Mutating a minibinder against spore-associated protein A

The target was spore-associated protein A from Microtetraspora. Its binding site was a face of strands carrying aromatic and small polar side chains, bordered by loops and a short helical stretch. The binder had 65 residues. All structures and binding outcomes here came from prediction, and nothing was measured.

Target sequence: MISSSAKRACVGTVLTMTAFAGVTAAAMPAQAAATSARSICGSGYTVQVNKVPVKTHYGDVYGYLYLLYNRGNGYNCVTVVKTKFVGKASYMTAALDVKGGRSHTDSGNFKKYAGPVRLEAAHKCVKYWATMFLPSSSPNSRNQSTVAYGGSLKTWKHCR

Starting binder: QNRFDVRPYELEEEGVMFFYKKDKKTGKLQPSFAYLTNKNPPQEITDEEELERLFKKALKEYGEI

This is the structural model for those sequences.
């Protein structure tokens, strides 16, 4: 099967899908996205508090905002992982605001992700949000309906 | 170049999606652009007095003032 008929598939990519069809396909997208966020935030950020699509008002998803928690030090981490335009710079904002604590944002032109933004937040309410522009756009251009956004900026969340 | 934090405000009762820029150096907040979400294609709001009203409403609704 693999060796003889896979003259073009010398990379062996195709048969891997057959071997792991149902399990790998369903688990890998969710696992890969969460694993990327945990890797970006770093060691100890093992609790996923929320995952929010970063999408236009009309539903075009550009990536995901993750809010993670580190039980060992009481910190939250925010990161935004791109799922479209990966490898092309997009202007992005990733932000975390801790009620009664500190606030920080990471903004710029990023190819793969924004953040991490890490703040002490144990037992405190937070606001967290993201924006992401098309690679051809910037905060100074007219791109209203093509800007993706997500998160919780209006009300304080996760008050524990 | 990475001077602005861009913040999303949705004014559901108005049917408006509003973005504004926060200048990281000065802390100044300014409207950037807004559009009517109940139109297809979306219709940009360009009337400065209406933008000012929407800006103040968004700040109040989001607890910024």
């Amino acid at each position: 099967m693999i060796s003889s008929s896979a003259k073009r598939a010398c990379v062996g990519t195709v048969l891997t899908m057959t071997a792991f069809a149902g399990v790998t396909a369903a688990a890998m997208p969710a696992q890969a996205a969460a694993t990327s966020a945990r890797s970006i935030c770093g060691s100890g950020y093992t609790v996923q508090v929320n995952k929010v699509p970063v999408k236009t008002h009309y539903g075009d998803v550009y990536g995901y905002l993750y809010l993670l928690y580190n039980r060992g030090n009481g910190y939250n981490c925010v990161t935004v992982v791109k799922t479209k335009f990966v490898g092309k710079a997009s202007y992005m904002t990733a932000a975390l605001d801790v009620k009664g604590g500190r606030s920080h944002t990471d903004s710029g032109n990023f190819k793969k992700y924004a953040g991490p933004v890490r703040l002490e937040a144990a037992h405190k309410c937070v606001k967290y949000w993201a924006t992401m522009f098309l690679p051809s756009s910037s905060p100074n251009s007219r791109n209203q309906s093509t800007v993706a956004y997500g998160g919780s900026l209006k009300t304080w969340k996760h008050c524990r | 170049q990475n001077r602005f934090d861009v913040r999303p405000y949705e004014l559901e009762e108005e049917g408006v999606m509003f973005f504004y820029k926060k200048d990281k150096k000065t802390g100044k907040l300014q409207p950037s652009f807004a559009y009517l979400t109940n139109k297809n294609p979306p219709q940009e709001i360009t009337d400065e007095e209406e933008l000012e009203r929407l800006f103040k409403k968004a700040l109040k609704e989001y607890g910024e003032i």

The first design was N40K, at a binder loop asparagine that made no lasting contact with the target. Carrying N40K, the binder was predicted to bind better than the starting sequence. Lys40 made no lasting contact either, so the contacts did not explain the gain. This became the reference, meaning the best design so far, on which further mutations were made and against which they were judged.

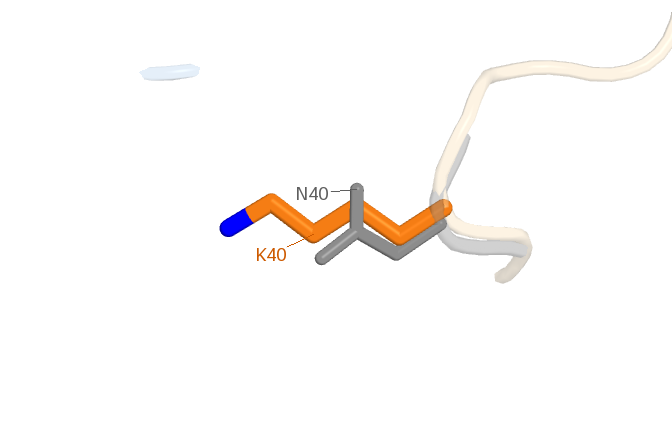
N40K, with the old side chain gray and the new one orange; target residues, blue in close-ups, are too distant to appear. The close-ups each come from a single predicted structure, whose polar contacts are dashed; some don't hold up in repeat predictions, and the text doesn't count them.

F4W/F19M/F33Y changed a phenylalanine on each of three binder strands. Phe4 had made backbone hydrogen bonds to target Tyr91 and Ser107, Phe19 had covered target Thr131, Val147 and Tyr149, and Phe33 had met target Gln144 and Val147. The variant showed poorer predicted binding. Trp4 kept the backbone bonds, but Met19 lost target Thr131 and Tyr33 left target Val147 for more polar neighbors. Thinner hydrophobic packing was a plausible cause, though no single mutation could be blamed.

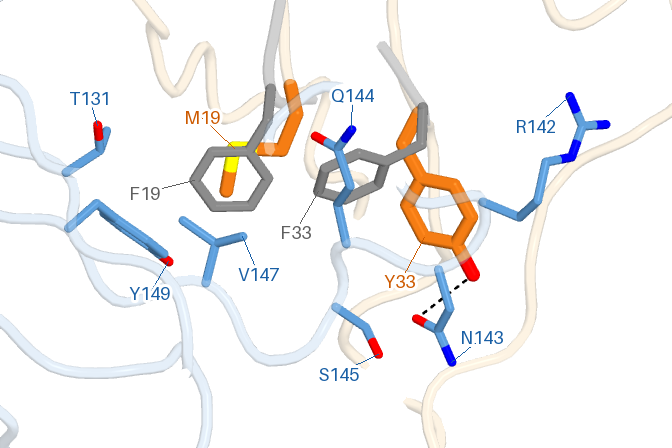
F33Y and F19M with target Thr131, Arg142 through Ser145, Val147 and Tyr149.

In Y35S/T37K/Y62F, the binder's strand residue Tyr35 had touched target Ser145, loop residue Thr37 had touched target His57, and helix residue Tyr62 had rested on target Leu153 and Lys154. The bottom line was far poorer predicted binding. The binder could not be placed reliably, leaving no new contacts to inspect. Losing the ring at 35 or the hydroxyl at 62 may have contributed, as may the new charge at 37.

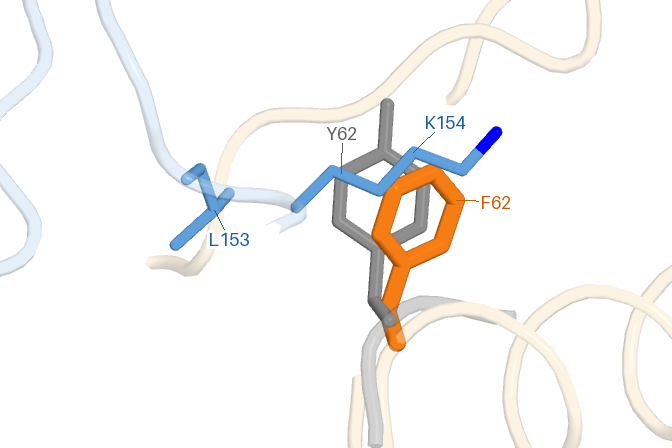
Y62F laid onto the earlier pose, with target Leu153 and Lys154.

Next came Q1E/D5N/E44Q. Binder Gln1 had grazed target Tyr91, Asp5 on the first strand had hydrogen bonded to target Thr105 and Ser107, and loop residue Glu44 had formed a salt bridge with target Arg142. The mutations greatly weakened modelled binding. Glu1 had no stable partner, Asn5 kept the hydrogen bonds, and Gln44 lay against target Asn143. The lost charge pair was one suspect, since an amide can hydrogen bond but cannot form a salt bridge.

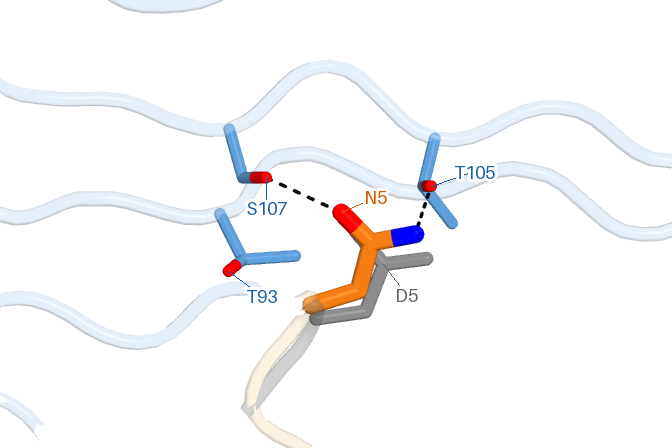
D5N with target Thr93, Thr105 and Ser107.

G15N/K21L/K57I altered the binder's second strand and its helix. Of the old residues, only Lys21 had engaged the target, leaning on its Pro139 and hydrogen bonding to its Asn140. The computed effect on binding was an improvement, and all three mutations entered the reference. Leu21 kept the proline contact, a reasonable match for a nonpolar side chain, while Asn15 and Ile57 stayed off the interface. Binder Arg7 also gained a hydrogen bond to the backbone of target Leu153. The credit could not be divided among the mutations.

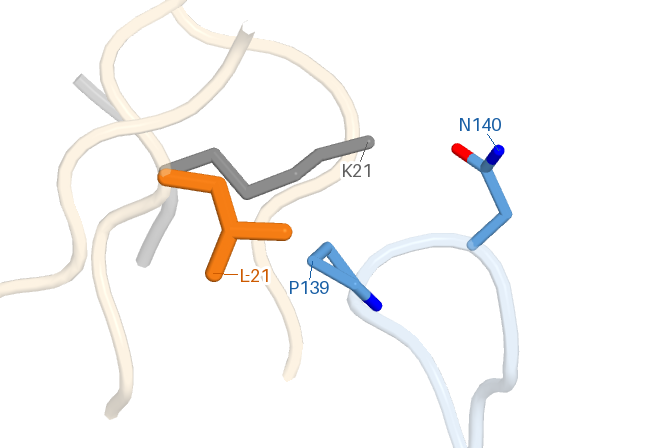
K21L with target Pro139 and Asn140.

N2D/P8R/L21D put charges where binder Asn2 had touched target Ser107, Leu21 had touched target Pro139, and first-strand Pro8 had nestled among target Trp129, Thr131, Tyr149 and Leu153. The target was expected to find this a much looser partner. No dependable complex emerged. A long, charged arginine probably fitted badly on the largely nonpolar patch that had held a compact proline, though the aspartates may also have hurt.

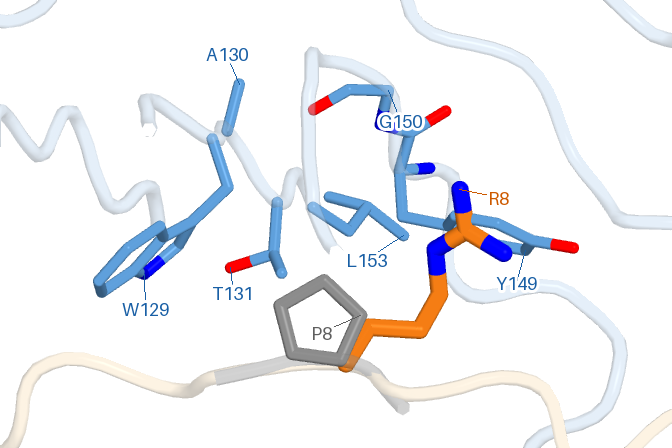
P8R overlaid on the earlier pose, with target Trp129, Thr131, Tyr149 and Leu153.

F19H changed only the binder's second-strand ring that lay across target Thr131, Val147 and Tyr149. Carrying F19H, the binder was severely impaired in predicted binding, and its position on the target became uncertain. Histidine is aromatic but smaller and more polar than phenylalanine, and its nitrogens are costly to bury without partners. This patch therefore seemed to need hydrophobic bulk as well as a flat ring.

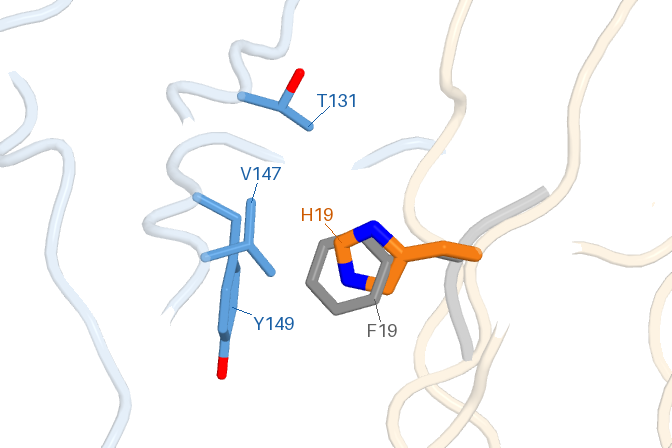
F19H with target Thr131, Val147 and Tyr149.

R7L replaced a first-strand arginine that had lain on target Trp129 and hydrogen bonded to the backbone of target Leu153, close to the like charge of target Lys127. The variant showed much poorer computed binding. Leu7 touched both the tryptophan and the leucine, but its side chain could not hydrogen bond. Bonds from binder Phe4 to target Ser107 and binder Glu10 to target Tyr149 also disappeared. The branched side chain may have unsettled the strand, outweighing any relief from charge repulsion.

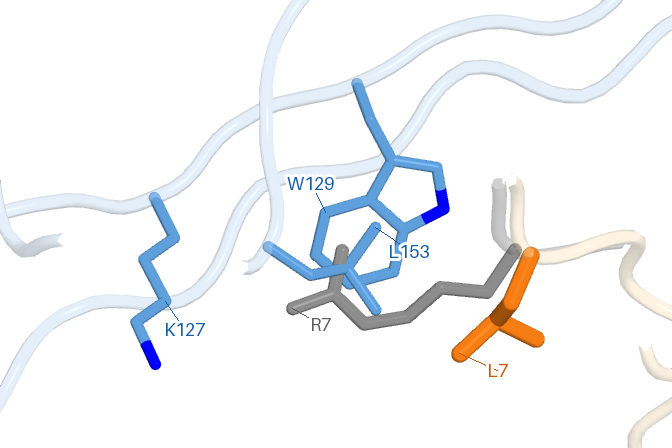
R7L with target Lys127, Trp129 and Leu153.

Before K39R/E44L/Y62I, binder loop residue Lys39 had brushed target Tyr58, and Glu44 had contacted target Arg142 and Asn143. Binder Tyr62 had made a backbone hydrogen bond to target Lys127 while resting on target Leu153 and Lys154. The prediction came out as poorer binding. Arg39 and Ile62 held no steady contacts, and Leu44 only skimmed the surface. Loss of the helix contact or of the loop's polar pairing could have accounted for it.

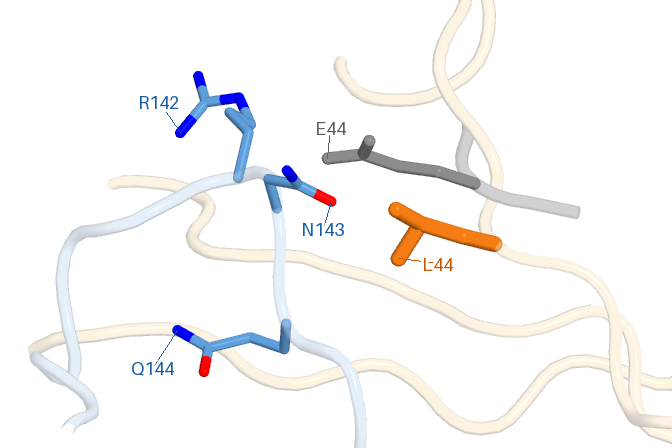
E44L with target Arg142, Asn143 and Gln144.

E10G/M17W/K24A involved two binder strand residues that had sat against target Tyr149, with Glu10 also hydrogen bonding to it, and a loop lysine just within reach of target Ser107. The mutations sharply weakened predicted binding. No trustworthy bound arrangement remained. Glycine may have loosened the strand while removing the hydrogen bond, and tryptophan may have crowded the same tyrosine.

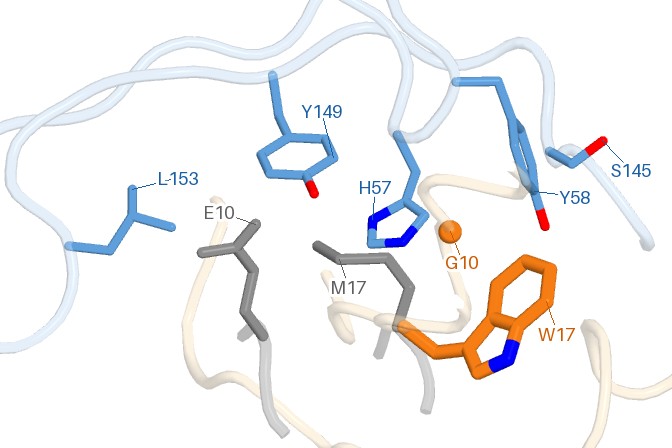
E10G and M17W laid onto the earlier pose, with target His57, Tyr58, Tyr149 and Leu153.

In F4Y/T37Y/E61V, binder Phe4 had touched target Pro139 besides making its backbone bonds, Thr37 had met target His57, and helix residue Glu61 had grazed target Lys154. Judged against the reference, the effect was a reduction in modelled binding. The new residues all kept those partners, so the local contacts explained little. The cost may have been indirect, as binder Arg7 lost its bond to target Leu153 and binder Glu10 lost its packing.

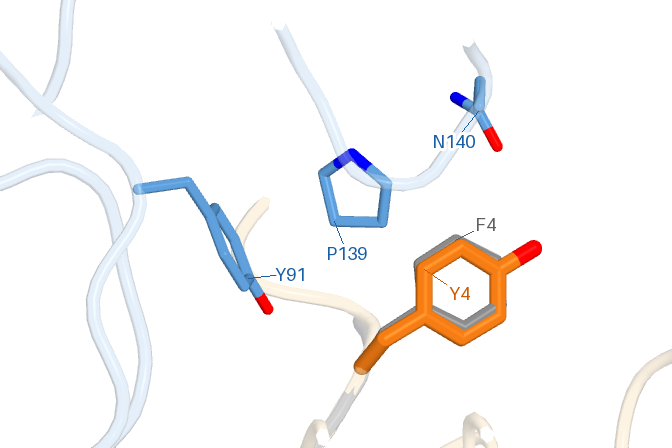
F4Y with target Tyr91, Pro139 and Asn140.

V6Y/Y20A/L21V spanned the binder's first two strands. Val6 had made backbone hydrogen bonds to target Thr93 and Trp129 and touched target Thr131, Tyr20 had lacked a regular target partner, and Leu21 had met target Pro139. The target was predicted to find this a tighter partner, and it became the reference. Tyr6 kept the backbone bonds and spread across target Tyr91, Thr131 and Phe133, while Ala20 and Val21 made no lasting contact. Aromatic packing was an attractive explanation, though it was not isolated. Binder Arg7 also lost both its closeness to target Lys127 and its bond to target Leu153.

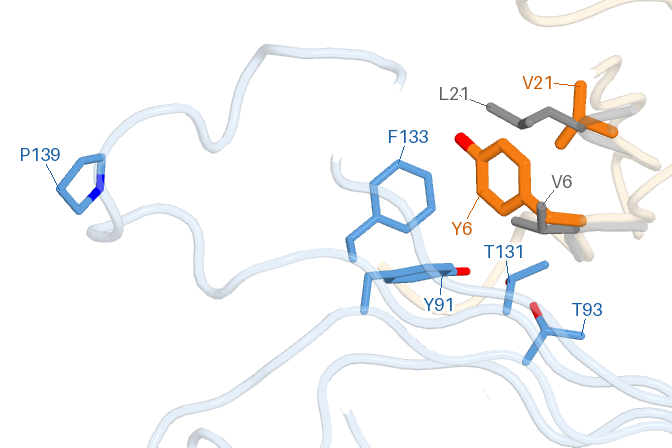
V6Y and L21V with target Tyr91, Thr93, Thr131, Phe133 and Pro139.

Y6V/M17I/F33A exchanged that tyrosine, along with binder Met17, which had touched target Tyr149, and binder Phe33, which had covered target Phe133, Gln144 and Val147. Carrying these mutations, the binder was impaired in computed binding. Val6 retained the tyrosine's partners and Ile17 reached target His57 and Tyr149, but Ala33 fell out of contact. That pointed toward the missing ring at 33, and showed that valine at 6 could reach the target's aromatics too.

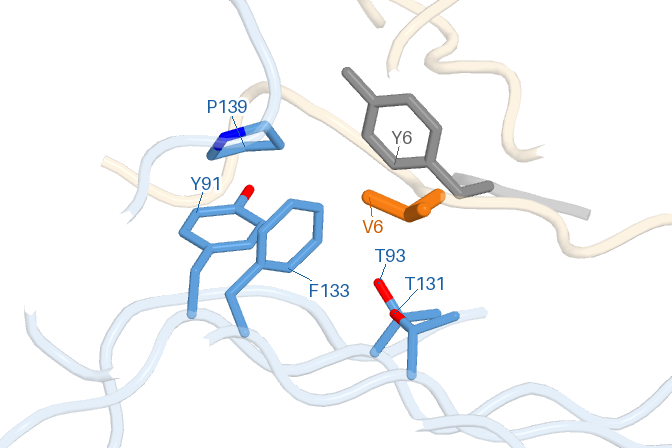
Y6V with target Tyr91, Thr93, Thr131 and Phe133.

F19L/F33Y/Y62L changed the two binder rings that shared target Val147 and the helix tyrosine beside target Leu153 and Lys154. The variant showed far poorer predicted binding. It had no convincing placement on the target. Leucine preserves hydrophobicity but lacks a broad, flat face, so shape may have mattered at 19 and 62, while the added hydroxyl at 33 was another possible cost.

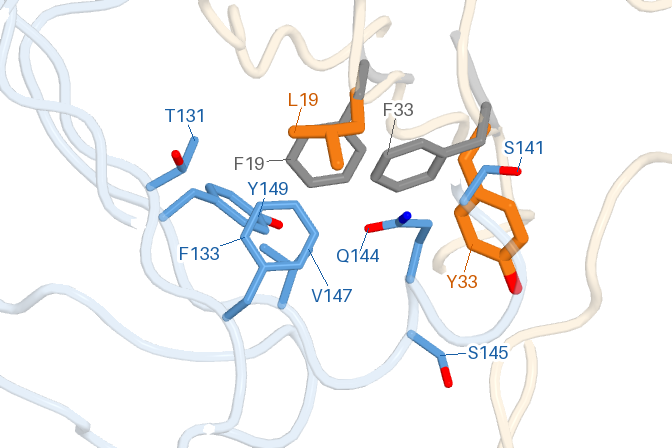
F33Y and F19L with target Thr131, Phe133, Gln144, Val147 and Tyr149.

R7V/P8G/Y62V shortened the same helix residue together with binder Arg7 and Pro8. Both of those had rested on target Trp129, with the proline also meeting target Thr131 and Tyr149. The upshot was much poorer modelled binding. The complex was too uncertain to read. Smaller side chains probably left this surface poorly covered, and swapping proline for glycine would also have made the strand more flexible.

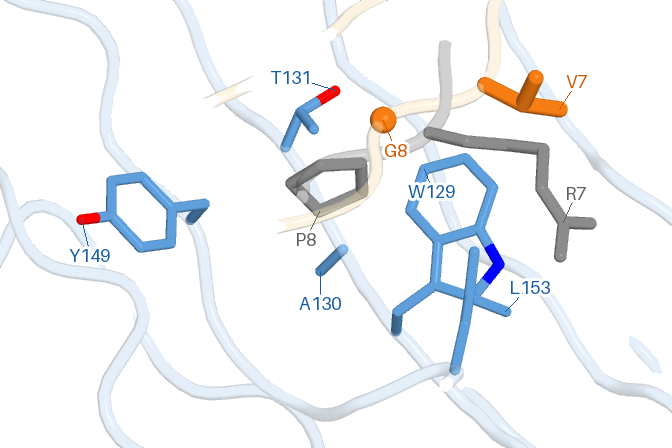
P8G and R7V with target Trp129, Thr131, Tyr149 and Leu153.

E61D/Y62D/E64W lay near the binder's C terminus. Glu61 and Glu64 had only brushed target Lys154 and Leu153, respectively, whereas Tyr62 had packed against both. The mutations greatly weakened predicted binding. Asp61 remained marginal, Trp64 found no steady partner, and Asp62 traded the packing for a salt bridge to target Lys127. A new charge pair apparently could not compensate, perhaps because exposed salt bridges compete with water.

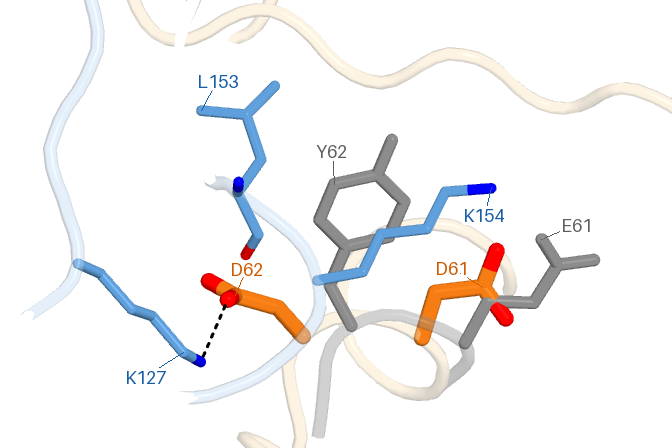
Y62D and E61D with target Lys127, Leu153 and Lys154.

R7M replaced binder Arg7, which in this reference simply lay against target Trp129. The computed effect on binding was about neutral, and the reference kept arginine. Met7 touched target Trp129 and Leu153, suggesting that a long, unbranched chain could substitute without the charge. The contrast with leucine needed caution, because R7L had been made in a reference where the arginine still had a hydrogen bond to lose.

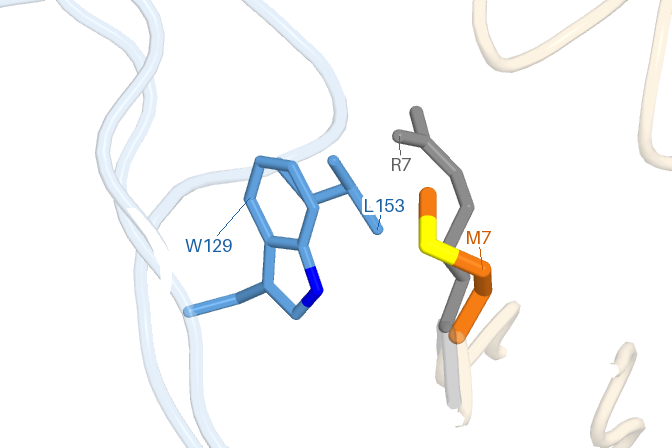
R7M with target Trp129 and Leu153.

R7Y/F19T/P42A changed the same arginine, binder Phe19 over target Thr131, Val147 and Tyr149, and binder loop residue Pro42 against target Tyr58 and Ser145. The target was expected to find this a far looser partner. Tyr7 stayed on target Trp129, and Ala42 kept target Tyr58 and added a backbone hydrogen bond to it, but Thr19 lost hold of the target. In light of F19H, position 19 was the likeliest cause.

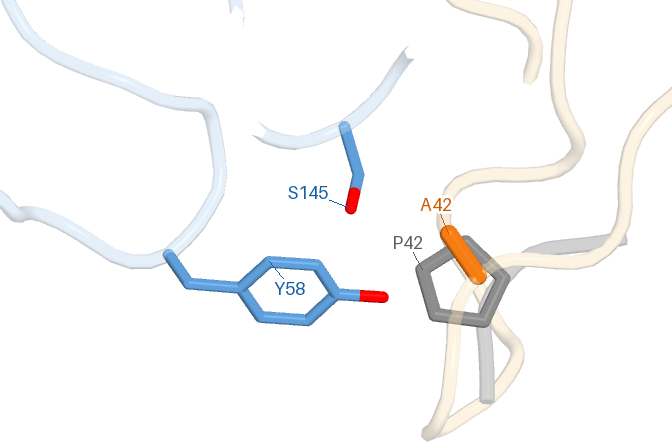
P42A with target Tyr58 and Ser145.

The best design overall was the one made by V6Y/Y20A/L21V, which differed from the start by V6Y/G15N/Y20A/K21V/N40K/K57I. It was predicted to bind far better than the starting binder, with a confidently modelled interface.

Final binder: QNRFDYRPYELEEENVMFFAVKDKKTGKLQPSFAYLTNKKPPQEITDEEELERLFKIALKEYGEI

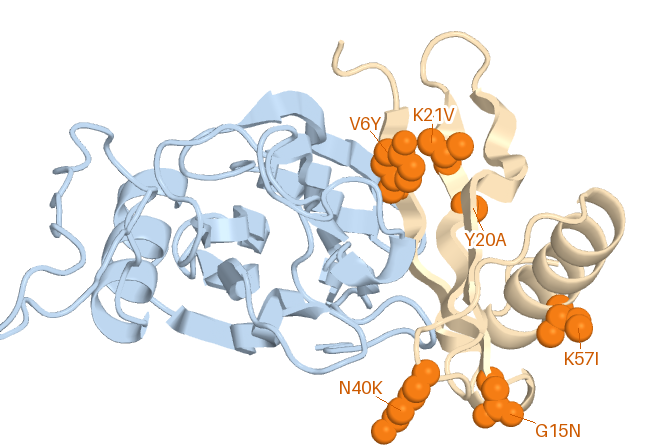
The whole final complex, with the target pale blue, the binder pale orange and side chains that differ from the start as orange spheres.

Taken together, the predictions favored a binder whose first strand made backbone hydrogen bonds from positions 4 and 6 to target Tyr91, Ser107, Thr93 and Trp129. Along that strand, the preferred design had Asp5 bonding to target Ser107, Tyr6 among the target's aromatics, a long unbranched residue at 7 and a compact Pro8 over target Trp129, and Glu10 bonding to target Tyr149. The clearest side-chain preference was for binder Phe19 on target Thr131, Val147 and Tyr149. Combined mutations gave less direct support to binder Phe33 near target Val147, Tyr62 on target Leu153 and Lys154, and Glu44 beside the polar stretch from target Arg142 to Gln144.

The predictions disfavored a smaller or more polar residue at binder position 19 and leucine at 7. With less certainty, they also argued against charge or glycine at 8, shrinking the rings at 33 and 62, and giving up aromatic packing for a salt bridge.